The target was menaquinone-dependent protoporphyrinogen IX dehydrogenase from Gammaproteobacteria.

Target sequence: MIKTLALFSSVDGQTRTICQRIGEHIKSDHDVTLIDIHRVTSVDLADYEKVILGGSVRYGKHQPDFEYFLIEQSTSLSTKKTLLFSVNATARKANKCSPSNNPYFIKLKHKTGVHADIEAVFAGKLNNSFFDRLMIKLIFKMSGEQIGDSEIEFTDWDQVDRIADAFQQL

Starting minibinder sequence: MLTRAERFRLKLRLVVRLFRLYAEFRRIEAQIKAAEGDEARRAELKARRAAVHAQKNETLNRYEEESKKQ

This is the structural model for those sequences.
């Protein structure tokens, strides 16, 4: 079993869910430990052969604790087999859906100096507050469905599985 | 150029369409899980899922475009 760390910074839970999906996908030959960067004071990379690093964008930026970890550990990470991914809303757009053209991912790499073996950008999810409140109320009233607390996922799970396959073969 | 009322109705239709597409997306996901072992069926379902995913993205993009005009 290959010792693997999945370290994530998740605000609405989608980055955590993506890491969980990748871990489940590779569990036959990888021993995956999931760590929320916001819930620990330190992470020791010495015991891990492979590292998954996932961050999400809020207010135009990745979370500071995630960026600080990447900056601080960039040399140690360069000795590991790595996946770096970002979850952000622009990833659903055709001209921003890759690591080479997603502005938030490009900024993350420049800020942190991390050069992962596999890079990815994923779309996340939206809650109903994104839409006009009156429209949501009208839809709920007309349909009778409980969509007021529903979320719409824009994550391409086929893409997530393909990235997991690639990471498994590192 | 659309009136304010016409734009609201257009945006409402886009939101309704988006929720319907997402419901269809989830149904296809369940069908893929139920078709374990049938690779031809899974491939067909995955192609449909990709098409629905693209339609969700396009629908949200149209909603955002119309929202900028208000």
């Amino acid at each position: 079993m290959i010792k693997t760390l999945a370290l994530f910074s998740s605000v609405d839970g989608q980055t955590r869910t993506i890491c969980q999906r990748i871990g489940e996908h590779i569990k036959s030959d990888h021993d995956v430990t999931l760590i929320d960067i916001h819930r620990v004071t330190s992470v020791d990379l010495a015991d891990y052969e492979k590292v998954i690093l996932g961050g999400s964008v809020r207010y135009g930026k990745h979370q500071p604790d995630f960026e600080y970890f990447l900056i601080e550990q960039s040399t140690s990470l360069s000795t590991k087999k790595t996946l770096l991914f970002s979850v952000n809303a622009t990833a659903r757009k055709a001209n921003k859906c890759s690591p080479s053209n997603n502005p938030y991912f490009i900024k993350l790499k420049h800020k942190t100096g991390v050069h992962a073996d596999i890079e990815a950008v994923f779309a996340g999810k939206l809650n109903n507050s994104f839409f006009d409140r009156l429209m949501i109320k009208l839809i709920f009233k007309m349909s009778g469905e409980q969509i007021g607390d529903s979320e719409i996922e824009f994550t391409d799970w086929d893409q997530v599985d393909r990235i997991a396959d690639a990471f498994q073969q590192l | 150029m659309l009136t304010r009322a016409e734009r609201f109705r257009l945006k409402l239709r886009l939101v309704v369409r988006l929720f319907r597409l997402y419901a269809e997306f989830r149904r296809i996901e369940a069908q893929i899980k139920a078709a374990e072992g049938d690779e031809a069926r899974r491939a067909e379902l995955k192609a449909r899922r990709a098409a629905v995913h693209a339609q969700k993205n396009e629908t949200l993009n149209r909603y955002e475009e119309e929202s900028k005009k208000q």

All structures and binding outcomes described here were predicted, and none rests on an experimental measurement.

The starting design served as the template for F8Q/F19L, which replaced two aromatic residues on binder helix 1. Phe8 had packed against target Leu134, Met135 and Leu138, and Phe19 against target Phe131, Ile136, Ile147 and Ile152. The mutant scored far below the template and could not be placed on the target with confidence. Loss of hydrophobic surface was a plausible cause, although the effects of the two mutations could not be separated.

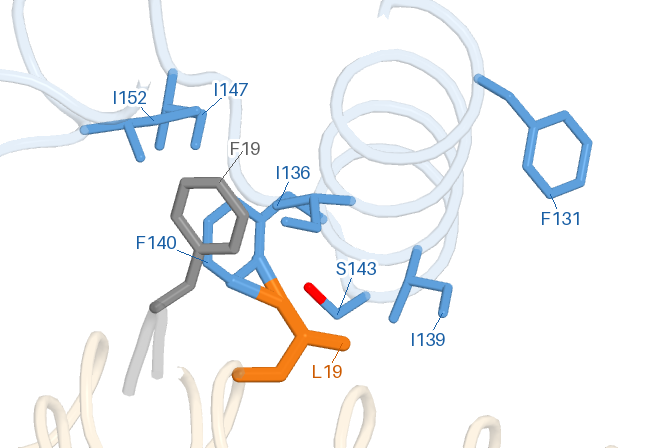
F19L near target Phe131, Ile136, Ile147 and Ile152, with the old side chain in gray, the new one in orange and target residues in blue. Dashes in these pictures mark polar contacts in a single prediction; the text goes by what most predictions agree on, which may be fewer bonds.

L12R/Y63F altered both helices. On helix 1, Leu12 had touched target Met135 and Ile139; on helix 2, Tyr63 had lain against target Phe130 and Phe131 and hydrogen-bonded to the Asp132 backbone. The pair was predicted to weaken binding, and no reliable pose emerged. A charge beside nonpolar side chains may have been unfavorable, as may removal of the tyrosine hydroxyl.

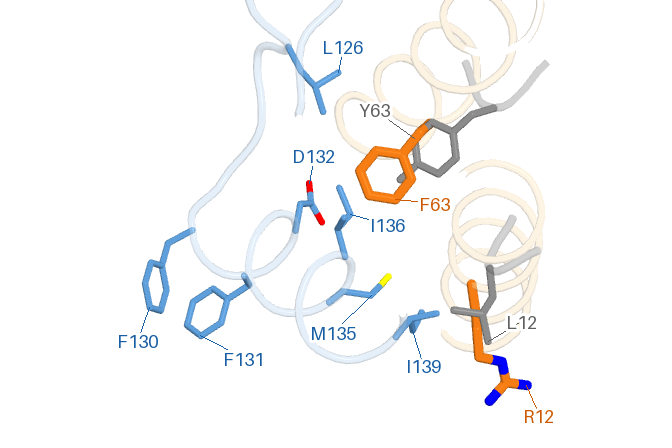
L12R and Y63F with target Phe130, Phe131, Asp132, Met135 and Ile139.

K56M/Y63R changed the same tyrosine together with Lys56 of helix 2, which had contacted target Phe154 and hydrogen-bonded to the Glu153 backbone. The modelled interaction became much stronger, and this mutant became the template. Met56 retained the Phe154 contact, while Arg63 formed a salt bridge with target Asp132. Helix 1 also adjusted: binder Phe8 left its former partners for target Phe131, Val15 gained target Ile136, and Phe19 gained target Phe140. The new charge pair offered a likely explanation, though methionine may also have contributed.

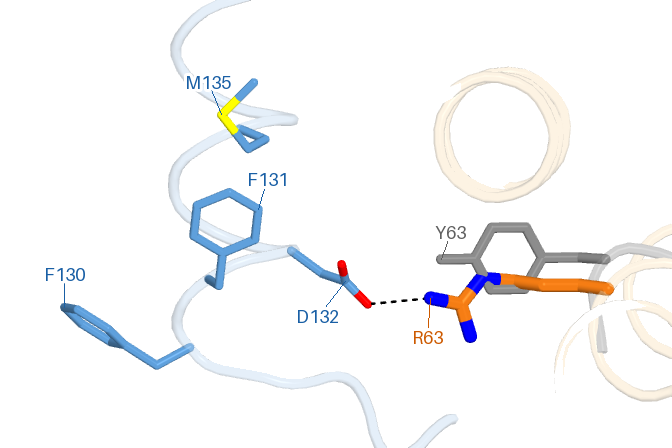
Y63R beside target Phe130, Phe131, Asp132 and Met135.

In F8D/Y22W, both on helix 1, the replaced Phe8 had touched target Phe131, and Tyr22 had rested on Asp149 and Ile152 in a target loop. This mutant was inferior by the score. Asp8 found no lasting partner, whereas Trp22 packed along target Glu151, Ile152 and Glu153 and hydrogen-bonded to the Asp149 backbone. Binder Asn57 lost its contacts with target Arg92 and Phe154. Any benefit from the larger ring was apparently outweighed by losses elsewhere.

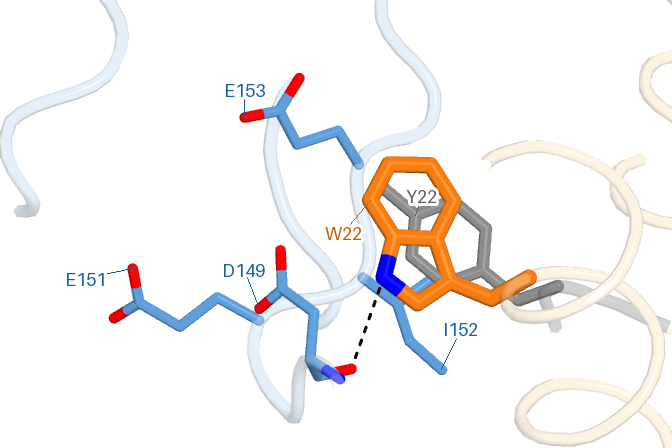
Y22W with target Asp149, Glu151, Ile152 and Glu153.

The single mutation V15L lengthened a helix 1 side chain that had contacted target Ile136. It was predicted to boost binding and was carried forward. Leu15 kept that contact and also reached target Asp132, although binder Asn57 lost a backbone hydrogen bond with target Arg92. The extra carbon probably filled space against the target helix while preserving the nonpolar character of the position.

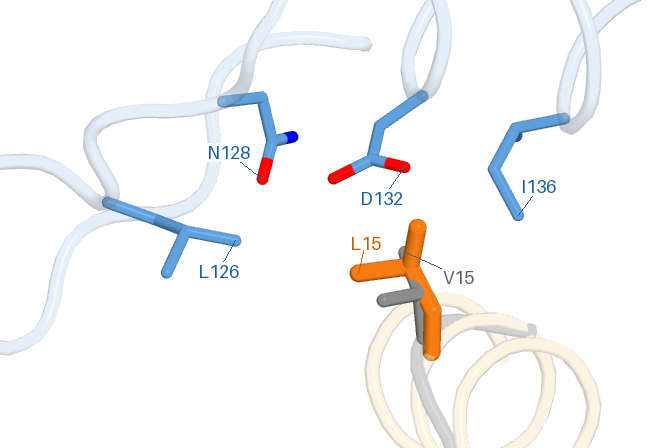
V15L among target Leu126, Asn128, Asp132 and Ile136.

L18R/E64G replaced Leu18 of helix 1, which had nestled against target Leu126, Ile152 and Phe154, and Glu64 of helix 2, which had formed salt bridges with target Arg92 and Lys93. The mutations were predicted to diminish binding greatly, and the binding geometry became uncertain. Placing arginine in a hydrophobic cluster could have been costly, while glycine removed a complementary charge and may have destabilized the helix.

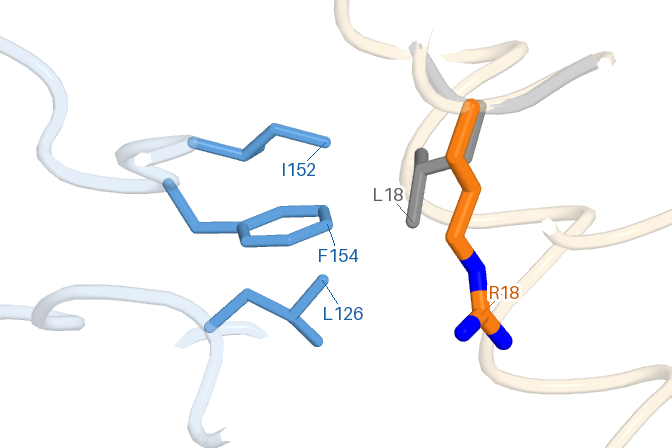
L18R superimposed on the template's pose, with target Leu126, Ile152 and Phe154.

F19Q/M56K combined a polar residue at binder position 19 with the original lysine at 56. Phe19 had contacted target Ile136, Phe140, Ile147, Ser150 and Ile152, and Met56 had touched target Phe154. The mutant scored far below the template and yielded no dependable complex. Glutamine was probably a poor substitute for a ring in such nonpolar surroundings, but the lysine could have shared responsibility.

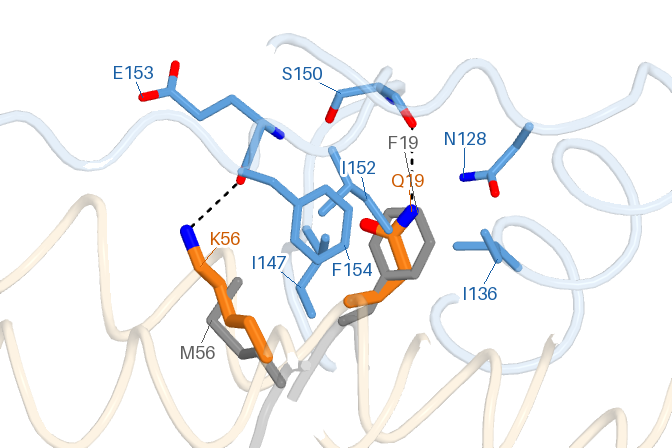
F19Q and M56K with target Ile136, Ile147, Ile152, Glu153 and Phe154.

R63Y restored the starting tyrosine in place of binder Arg63, the salt-bridge partner of target Asp132. The modelled interaction became much weaker. Tyr63 made no persistent contact and the binder shifted, separating its Phe8, Leu15 and Val16 from target Phe131, Asp132 and Ile136, respectively. New contacts from binder Phe19 to target Ile139 and from binder Tyr22 to the target Glu151 backbone did not compensate. This reversion isolated the value of Arg63 and suggested that its salt bridge helped hold the neighboring packing in register.

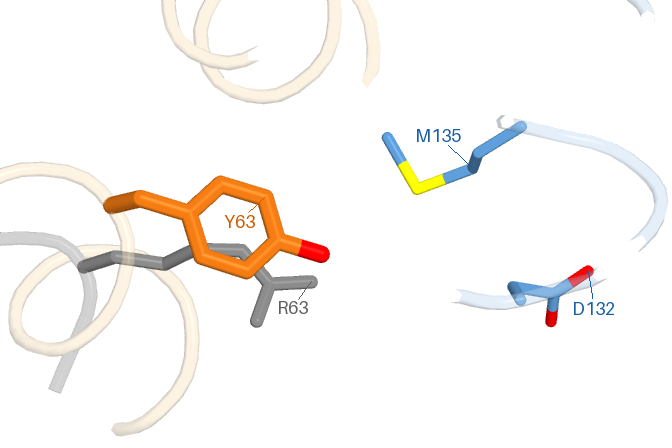
R63Y next to target Asp132 and Met135.

E29Y/N57Y introduced a tyrosine on each helix. Glu29 of helix 1 had only grazed target Trp157, while Asn57 of helix 2 had packed against target Phe154. The pair was predicted to weaken binding sharply, leaving no trustworthy pose to inspect. A bulky ring at position 57 may have crowded the interface, but the contacts could not establish the cause.

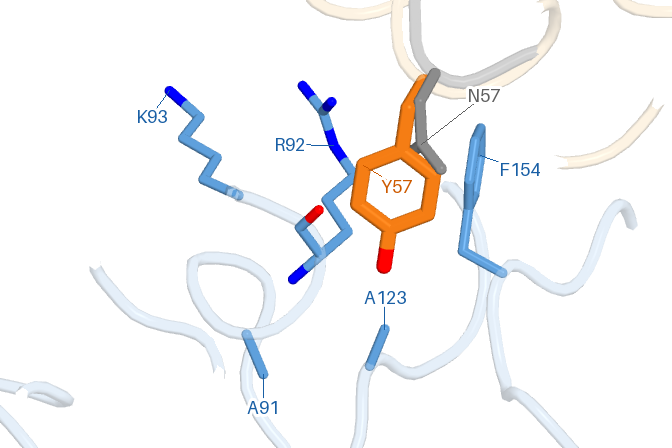
N57Y overlaid on the template's pose, near target Arg92, Lys93 and Phe154.

F19G/R20K changed adjacent residues on helix 1. Phe19 had occupied the patch around target Ile136, Phe140 and Ile152, and Arg20 had touched target Phe140 while pairing with Glu145. The mutant scored below the template. Gly19 and Lys20 made only glancing contacts, and the salt bridge disappeared. Binder Leu15 and Tyr22 gained target Met135 and Phe140, respectively, but binder Phe8, Leu12 and Val16 each lost packing. Removing the ring and the charge pair probably loosened the fit along this helix.

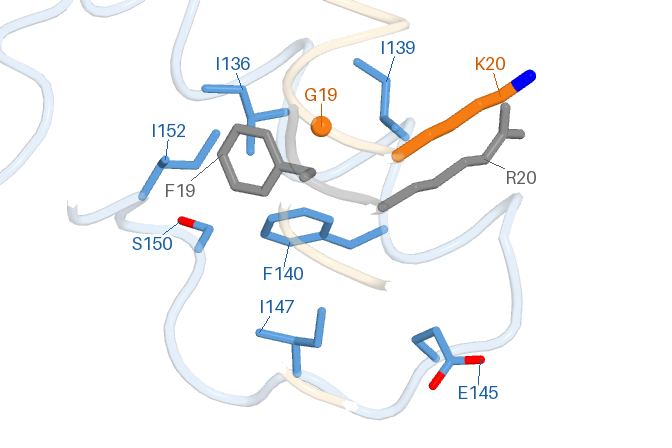
F19G and R20K with target Ile136, Ile139, Phe140, Glu145 and Ile152.

K46R exchanged one basic residue for another at a helix 2 position that had no stable contact with the target. Predicted binding was essentially unchanged, and the template was retained. Arg46 likewise found no partner, as expected of a conservative mutation outside the interface.

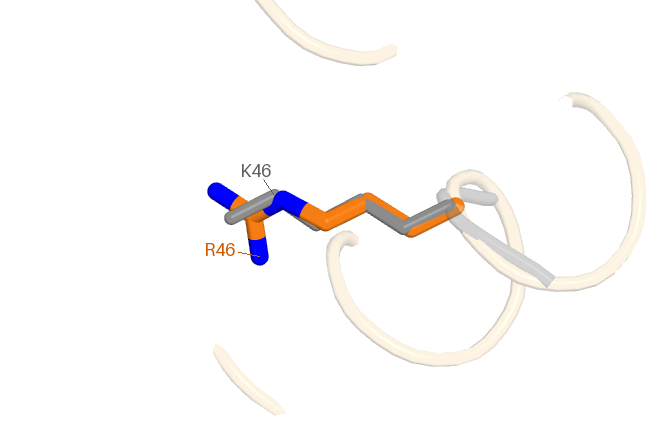
K46R, with no target residue close enough to be drawn.

M56K/L60Y altered helix 2, where Met56 had touched target Phe154 and Leu60 had packed against target Arg92, Leu126 and Phe154. The mutant was markedly inferior by the score. Tyr60 nevertheless kept the same partners, and Lys56 touched target Phe154 and regained its hydrogen bond to the Glu153 backbone. These local contacts did not explain the result. Elsewhere, binder Arg20 and Asn57 lost packing, binder Asn61 lost a hydrogen bond to target Arg92, and binder Lys68 approached the similarly charged target Lys93, suggesting a wider disturbance.

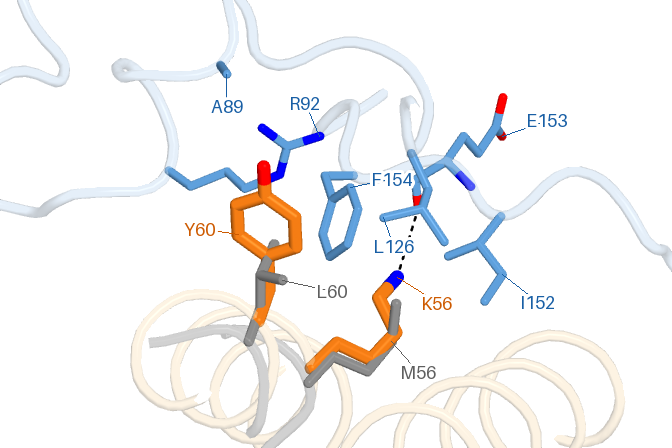
M56K and L60Y with target Arg92, Leu126, Glu153 and Phe154.

Y22N/H53L addressed one target loop from both helices. Binder Tyr22 had lain against target Asp149, Ile152 and Glu153, and binder His53 had hydrogen-bonded to the target Phe154 backbone. The pair was predicted to strengthen binding and entered the template. Asn22 hydrogen-bonded to the backbone of target Glu151 and Glu153 while touching Ile152, and Leu53 packed against target Phe154 and Asp156. Binder Ala23 gained target Ile147, and binder Phe25 gained target Glu153 and Trp157, although losses included the salt bridge from binder Arg26 to target Asp149. The compact amide may have allowed a closer fit to the loop, but neither mutation was tested alone.

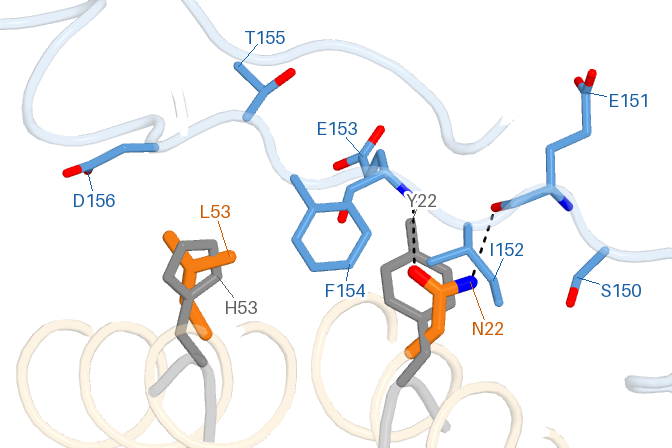
Y22N and H53L along the target loop from Ser150 to Asp156.

N22R/L60D placed charges at binder Asn22, which had bonded to that loop's backbone, and binder Leu60, which had contacted target Arg92, Leu126 and Phe154. The modelled interaction became far weaker. Arg22 kept the hydrogen bond to target Glu151 but not that to Glu153, and binder Ala23 and Phe25 lost their recent gains. Asp60 formed a salt bridge with target Arg92 but no longer reached Leu126. The added charge pair apparently could not offset the lost packing and hydrogen bonding.

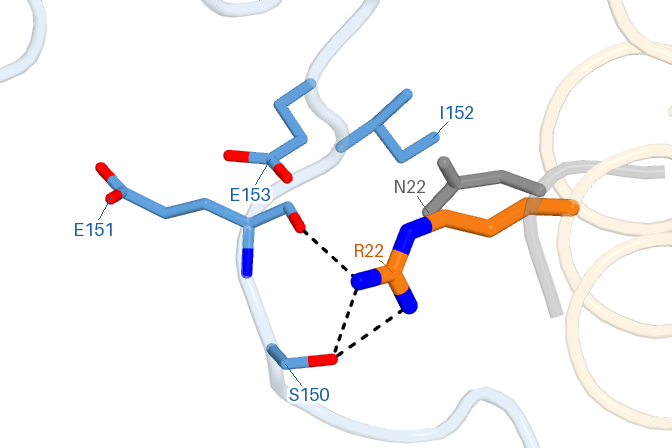
N22R beside target Ser150, Glu151, Ile152 and Glu153.

F8Y/L18K modified helix 1, where Phe8 had touched target Phe131 and Leu18 had rested on target Ile152 and Phe154. The mutations were predicted to diminish binding severely, and no well-defined pose was obtained. Together with the earlier arginine mutant, this suggested that position 18 tolerated positive charge poorly, although a second mutation accompanied it on both occasions.

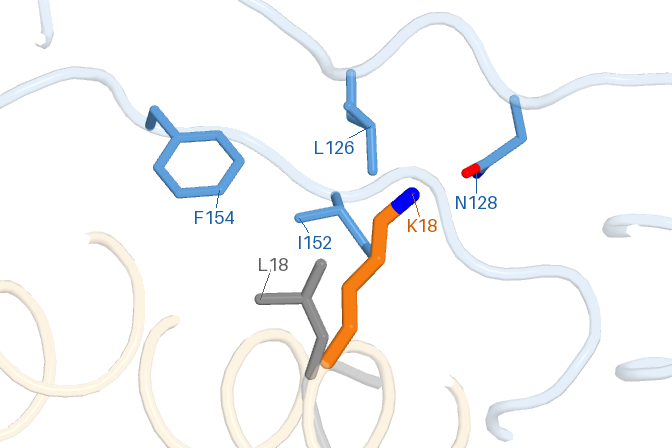
L18K placed on the template's pose, with target Leu126, Asn128, Ile152 and Phe154.

N22Y/E64D restored tyrosine in place of binder Asn22, the backbone partner of target Glu151 and Glu153, and shortened binder Glu64, which had paired with target Arg92 and Lys93. The mutant scored far below the template, and its placement was unresolved. Aspartate may have been too short to reach the basic residues, or tyrosine may have disrupted the closer fit to the loop.

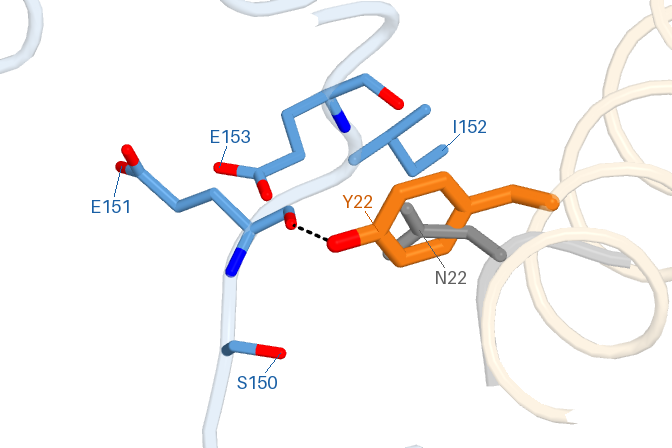
N22Y with target Ser150, Glu151, Ile152 and Glu153.

The best design overall carried V15L/Y22N/H53L/K56M/Y63R. It scored far above the starting design, and its interface was predicted with confidence.

Final sequence: MLTRAERFRLKLRLLVRLFRLNAEFRRIEAQIKAAEGDEARRAELKARRAAVLAQMNETLNRREEESKKQ

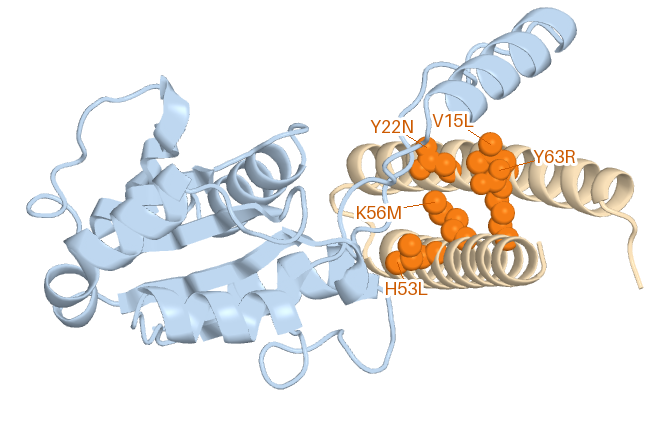
The final complex, with the target in pale blue, the binder in pale orange and the side chains that differ from the start as orange spheres.

Overall, the predictions favored a hydrophobic binder face bordered by matched charges. On helix 1, Leu15, Leu18 and Phe19 covered target Ile136, Phe140, Ile152 and Phe154, while the small polar Asn22 engaged the loop backbone. On helix 2, Leu53, Met56 and Leu60 gathered around target Phe154, Arg63 paired with target Asp132, and Glu64 paired with target Arg92 and Lys93. Single mutations supported leucine at 15 and arginine at 63 directly; the other preferences were inferred from paired mutations and contacts. With that qualification, the predictions disfavored positive charge at binder positions 12 and 18, loss of the ring at 19, bulky residues at 22 and 57, tyrosine or aspartate at 60, and shortening or removal of the acidic side chain at 64.